# Reshaping a nanobody against a DUF2441 protein

The surface this nanobody covers combines helical patches with neighbouring loops, mixing greasy side chains with charged ones. It belongs to a DUF2441 domain-containing protein from Paenibacillus lutimineralis, and the sequence may represent just one domain.

Target: MNSTLNHYLITLREVVFEEVRAEMFPDYPSRQRGLWVMPMDSKPFIYWWGNLGREGKLFSVKLTGKLHRANQDFLILNTRPLNVLRENAIKYWSGDGAQNSYQAEILFEGDVEVLEEINYTVDEKL

Starting nanobody: DVQLQASGGGSVQAGGSLRLSCVASQNISPNHAMGWYRQVPGSQRERVALIFKDELYYAGSVEGRFTISRDNAKNSIYLQMNNLKPEDSAVYYCRAHVPGGYWGQGTQVTVSS

Here is the predicted structure of the unmutated complex.
Amino acid sequence: MNSTLNHYLITLREVVFEEVRAEMFPDYPSRQRGLWVMPMDSKPFIYWWGNLGREGKLFSVKLTGKLHRANQDFLILNTRPLNVLRENAIKYWSGDGAQNSYQAEILFEGDVEVLEEINYTVDEKL
Amino acid sequence: DVQLQASGGGSVQAGGSLRLSCVASQNISPNHAMGWYRQVPGSQRERVALIFKDELYYAGSVEGRFTISRDNAKNSIYLQMNNLKPEDSAVYYCRAHVPGGYWGQGTQVTVSS
């Protein structure tokens, strides 16, 4: 799939996901306005931080607002019919299958208070 | 704010049935999703069943055993739970997905083997 087609498929997914949220789950955070967050002491954090190349700075924060824990497998891009995309959106927003911490993402929308910068050092000298 | 009161929980032997009821404090349009969720201590709440207009959605673990229904005249949704298993033991909550939605007090379901 070329990069232009992939961008259109991502755009379509996000439009359908926001339409379902706004209609059926308006109490949940918007993917168009939100941030992705994770608990400080989780093993997925360590692997996720490594996957990002450890670029930038880490902060601990206090979050006040809307949270939604969802299974990121429902974000998969494919050429299936649009009703399947809507069904995946409903599963994402209803939290289906989100209990597995390695498949879950946590979406947040609201106020962020930065508490402290975390000096999380991977010991490269080991 | 919409307030929701879940009731009908209790103790039952495996294979048994229970019917949960949820009454809303005010009329909720069928154009808003309503659902049943459950939680065991130390875990996240899990979606069990969802109703939106005439659309029904179930967690795979309960499909074929649980039935959600809505009575708009009584501002209520129900969960008929059949063939209960010990892993269905949890606190069950209902929710209306409206702006400012509310998790009311839950109702405990305990299934003995």

Numbering is sequential along each chain, not an antibody scheme, and every replacement is in the binder. All structures and binding outcomes here are computed, and none has been tested experimentally.

## Round 1: A to S at position 33, P to V at position 99

A33 in CDR1 rests against target M24, and P99 in CDR3 against target P26. The pair makes for an essentially unchanged binder in the prediction, so the starting design stays. S33 adds a hydrogen bond to M24's backbone while V99 only grazes P26 and D27, perhaps an even trade.

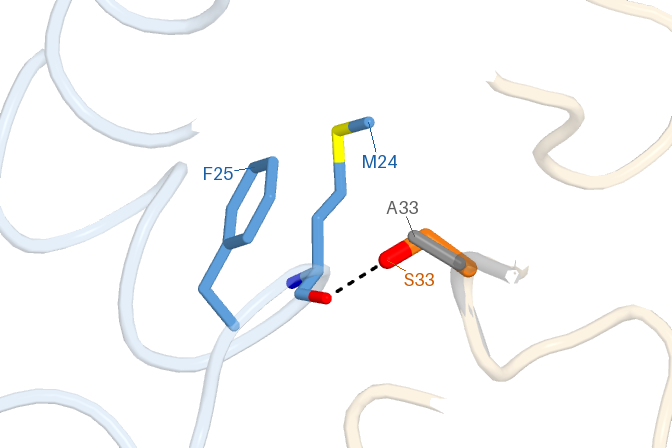
A to S at position 33 beside target M24 and F25, with the old side chain gray, the new orange and target residues blue. Throughout, dashed lines are the polar contacts of just the one model drawn; the discussion ignores those that don't recur across predictions.

## Round 2: K to N at position 53, H to Y at position 97

K53 in CDR2 forms a salt bridge with target E23. H97 in CDR3 lies against target F25, D27 and Y28, hydrogen bonding to D27. The prediction flags an affinity loss, and both are dropped. No reliable pose emerges; the lost charge or the larger ring could be responsible.

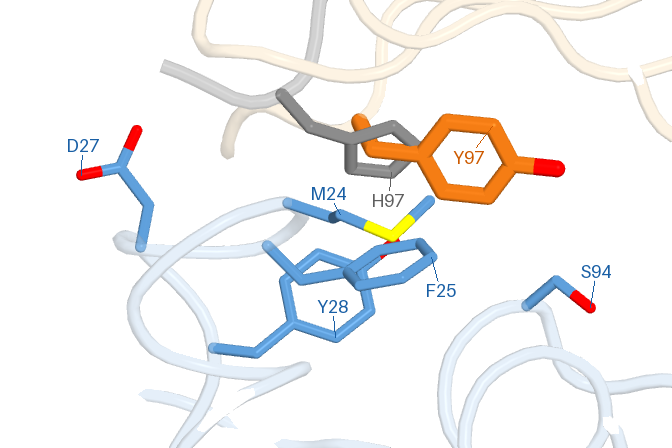
H to Y at position 97 near target F25, D27 and Y28.

## Round 3: L to T at position 50, A to R at position 59

In CDR2, L50 leans on target F25 and A59 skims target D96. With these replacements, predicted binding is about the same, and neither is kept. T50 makes only light contacts and R59 none that last. The binder shifts, losing its salt bridges at 53 and 95, possibly offset by new CDR1 contacts.

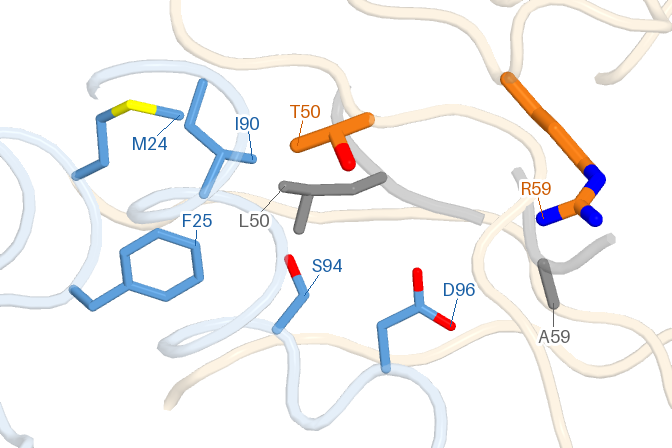
L to T at position 50 and A to R at position 59, with target F25, S94 and D96.

## Round 4: H to L at position 32, F to M at position 52

H32 in CDR1 has no stable partner, while F52 in CDR2 covers target E23 and M24. Predicted affinity turns out lower, so the starting design stands. The model cannot place this variant with confidence. Flexible methionine may be a poor substitute for a flat ring, though L32 could also contribute.

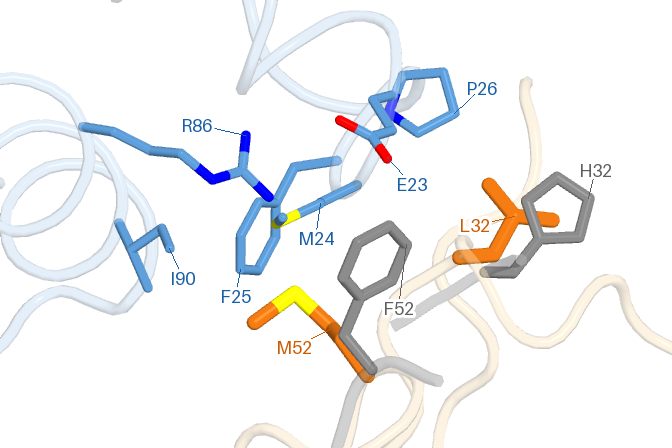
H to L at position 32 and F to M at position 52, near target E23, M24 and P26.

## Round 5: N to D at position 31, Y to R at position 57

N31 in CDR1 brushes target E23, and Y57 in CDR2 sits on target I90. These replacements make for a far worse predicted binder and are discarded. The pose is uncertain, but charge repulsion is plausible: D31 would lie near target E23, and R57 near target R86.

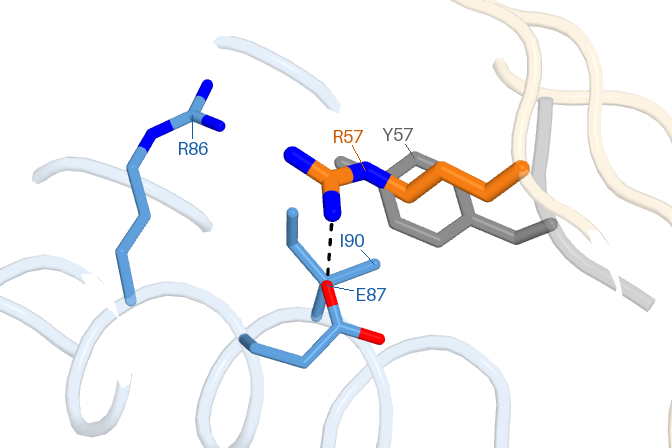
Y to R at position 57 beside target R86, E87 and I90.

## Round 6: F to Q at position 52, H to S at position 97

F52 covers target E23 and M24, while H97 meets target F25, D27 and Y28. The forecast is a large affinity loss, and the pair is rejected. No dependable pose results. Removing both rings probably strips away too much contact surface.

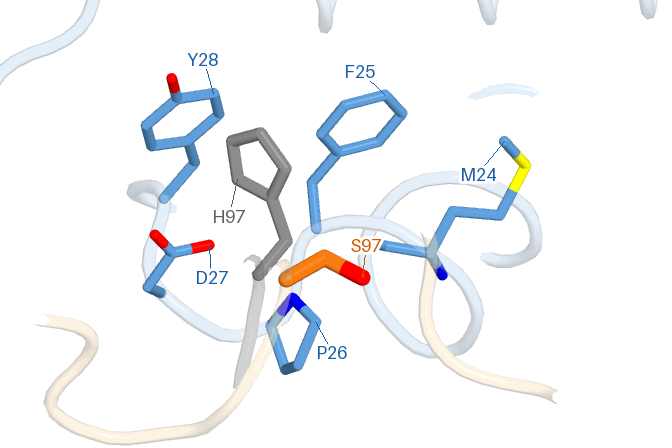
H to S at position 97 near target F25, D27 and Y28, with the variant overlaid on the earlier pose.

## Round 7: H to Y at position 32, G to P at position 100

Neither H32 nor G100 in CDR3 holds a steady target contact. With both replaced, predicted binding is stronger, and this becomes the best design so far. Y32 settles against target P26, P100 grazes target D27, and Y57 reaches target M24, although K53 loses its salt bridge. Aromatic rings pair well with proline, and P100 may stiffen CDR3; either could help.

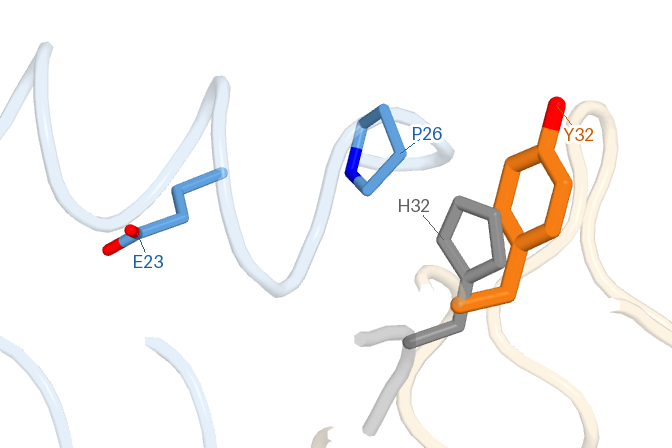
H to Y at position 32 with target E23 and P26.

## Round 8: Y to H at position 32, A to P at position 33

Y32 rests on target P26, and A33 on target M24. Computed affinity comes out far lower, so the round 7 design stays. There is no trustworthy pose to inspect. Losing the tyrosine contact may hurt, or proline may not fit this particular version of the binder.

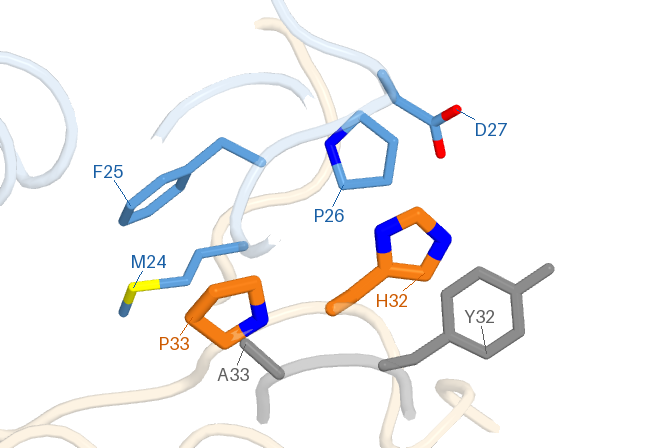
Y to H at position 32 and A to P at position 33, beside target M24, F25 and P26.

## Round 9: L to F at position 50, E to S at position 55

L50 touches target F25, and E55 in CDR2 pairs with target R86. The changes yield a much worse binder in the model and are not kept. With the pose unresolved, crowding by phenylalanine and the missing salt bridge are both candidate causes.

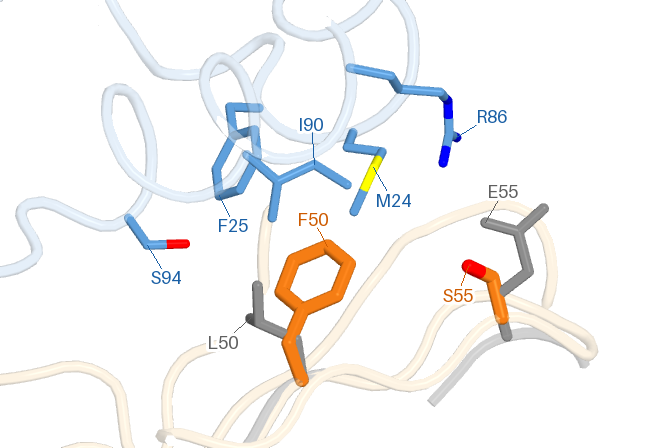
L to F at position 50 and E to S at position 55 near target F25 and R86, with the variant overlaid on the earlier pose.

## Round 10: R to H at position 95, P to G at position 99

R95 in CDR3 forms a salt bridge with target D27, and P99 contacts target P26 and D27. The prediction flags an affinity gain, making this the best design so far. H95 only brushes target Y28, but G99 hydrogen bonds to D27 through its backbone, which unlike proline's has an NH to donate.

The binder also shifts: Y32 reaches target D27, A33 moves from target M24 to F25, and framework Y37 bonds to the backbone of target S94 as R47 lets go of that residue. The benefit may come from this whole rearrangement.

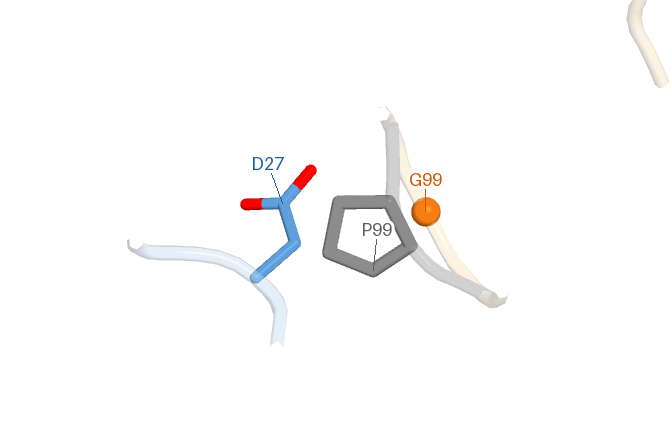
P to G at position 99 beside target D27, with the old binder overlaid on the new pose.

## Round 11: H to F at position 97, G to P at position 99

H97 now lies against target F25, Y28 and S94, hydrogen bonding to Y28, while G99 bonds to target D27. With these replacements, modelled binding is far weaker, and the round 10 design stays. The pose moves, with F97 against F25, D27 and Y28, and P99 back on P26. Neither retains its predecessor's hydrogen bond, a likely cost.

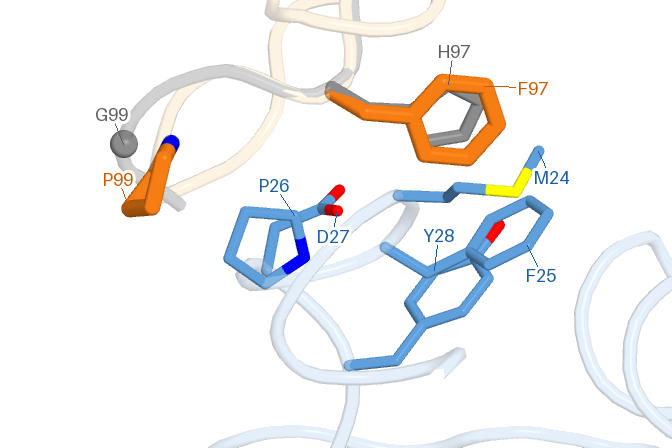
H to F at position 97 and G to P at position 99 near target F25, D27 and Y28, with the old binder overlaid on the new pose.

## Round 12: F to L at position 52, H to V at position 95

F52 spans target E23 and M24, and H95 lightly meets target Y28. Expected affinity turns out much lower, so both changes are dropped. L52 reaches only M24, V95 has no lasting partner, and R47 loses target D96. Despite gains elsewhere, the result again suggests that position 52 prefers a broad ring.

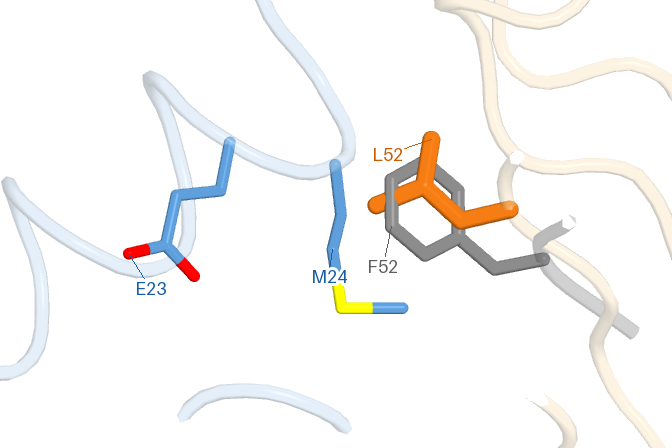
F to L at position 52 against target E23 and M24.

## Round 13: N to R at position 31, Y to E at position 32

N31 skims target E23 and M24, while Y32 lies on target P26 and D27. The pair makes for a worse predicted binder and is set aside. R31 merely grazes E23, E32 finds no steady partner, and the pose shifts. Glutamate probably suits this spot poorly, offering no ring for P26 and the same charge as D27.

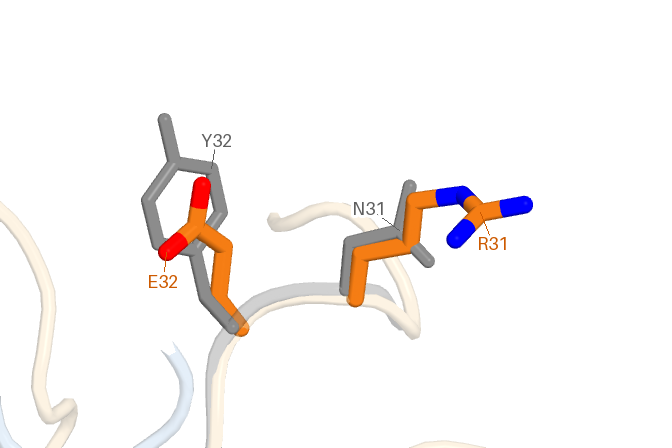
N to R at position 31 and Y to E at position 32, with the old binder overlaid on the new pose and no target residue close enough to draw.

## Round 14: P to T at position 30, G to A at position 99

P30 in CDR1 has no consistent target contact, and G99 bonds to target D27. The model signals an affinity loss, so the round 10 design remains. T30 stays unengaged, while A99 keeps the bond and adds contact with D27. The contacts do not explain the decline; altered loop conformations might.

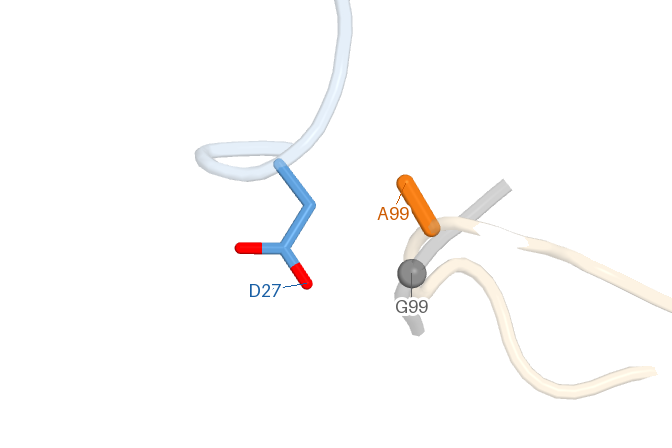
G to A at position 99 beside target D27.

## Round 15: A to P at position 33, E to R at position 55

A33 touches target F25, and E55 now sits near the like-charged target E23. With both replaced, predicted binding is stronger, giving a new best design so far. P33 contacts both M24 and F25, and R55 forms a salt bridge with E23, although it lies near positive target R86. Framework Q44 and R47 gain hydrogen bonds to target S101 and S94.

Broader packing and the charge reversal may both help. Proline at 33 also appeared in round 8, so its effect seems to depend on the accompanying residues.

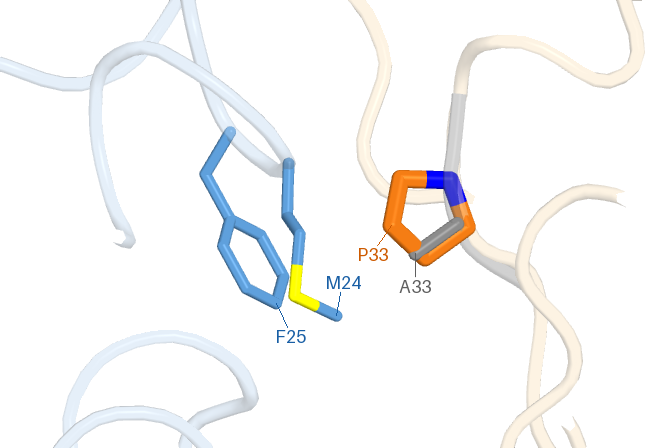
A to P at position 33 against target M24 and F25.

## Round 16: Y to S at position 32, L to W at position 50

Y32 covers target P26 and D27, and L50 rests on target S94. Predicted affinity ends up far lower, and neither is kept. The model finds no convincing pose. Serine gives up the ring, and tryptophan may be too bulky, echoing phenylalanine in round 9.

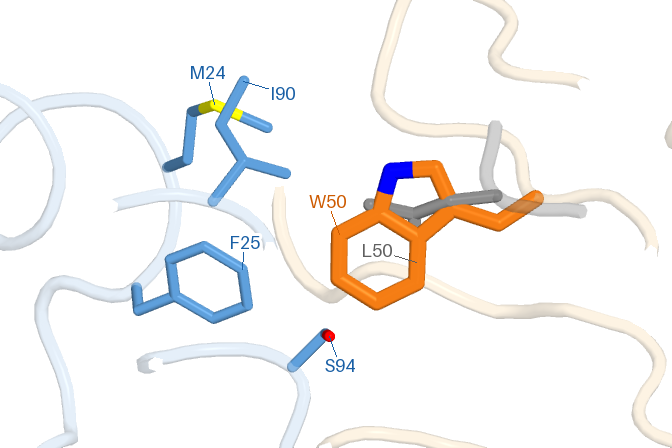
L to W at position 50 among target M24, F25, I90 and S94.

## What this target wants from a binder

The best design overall comes from round 15 and is predicted to bind far better than the start, with a confidently modelled interface. It carries Y32, P33, R55, H95, G99 and P100.

Final nanobody: DVQLQASGGGSVQAGGSLRLSCVASQNISPNYPMGWYRQVPGSQRERVALIFKDRLYYAGSVEGRFTISRDNAKNSIYLQMNNLKPEDSAVYYCHAHVGPGYWGQGTQVTVSS

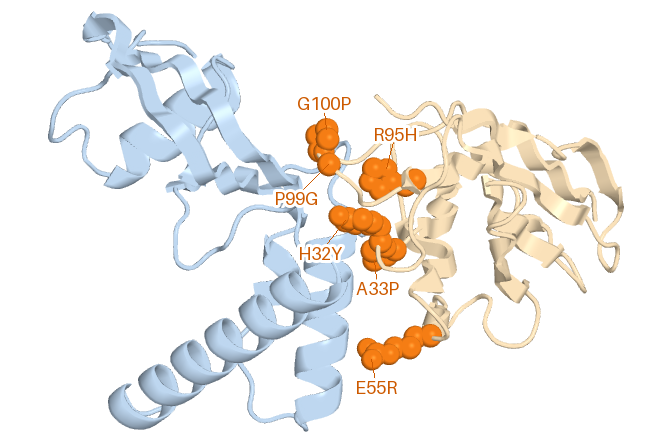
The final complex, with the target pale blue, the binder pale orange and side chains that differ from the start as orange spheres.

The predictions favor rings over the target stretch from E23 to Y28: binder Y32 on P26 and D27, P33 on M24 and F25, F52 on E23 and M24, and Y57 bridging M24 and I90. They also favor well-placed polar partners, with binder H97 bonding to Y28, the G99 backbone to D27, and positive R55 facing E23. Binder framework residues Y37, Q44, R45 and R47 hold the target stretch from S94 to S101.

Replacements came in pairs, so individual lessons remain inferences. The predictions argue against large aromatics at binder position 50, giving up the rings at 52 or 57, a small or acidic residue at 32, and replacing H97. In the final pose, they also discourage proline at 99, where the backbone needs to reach target D27.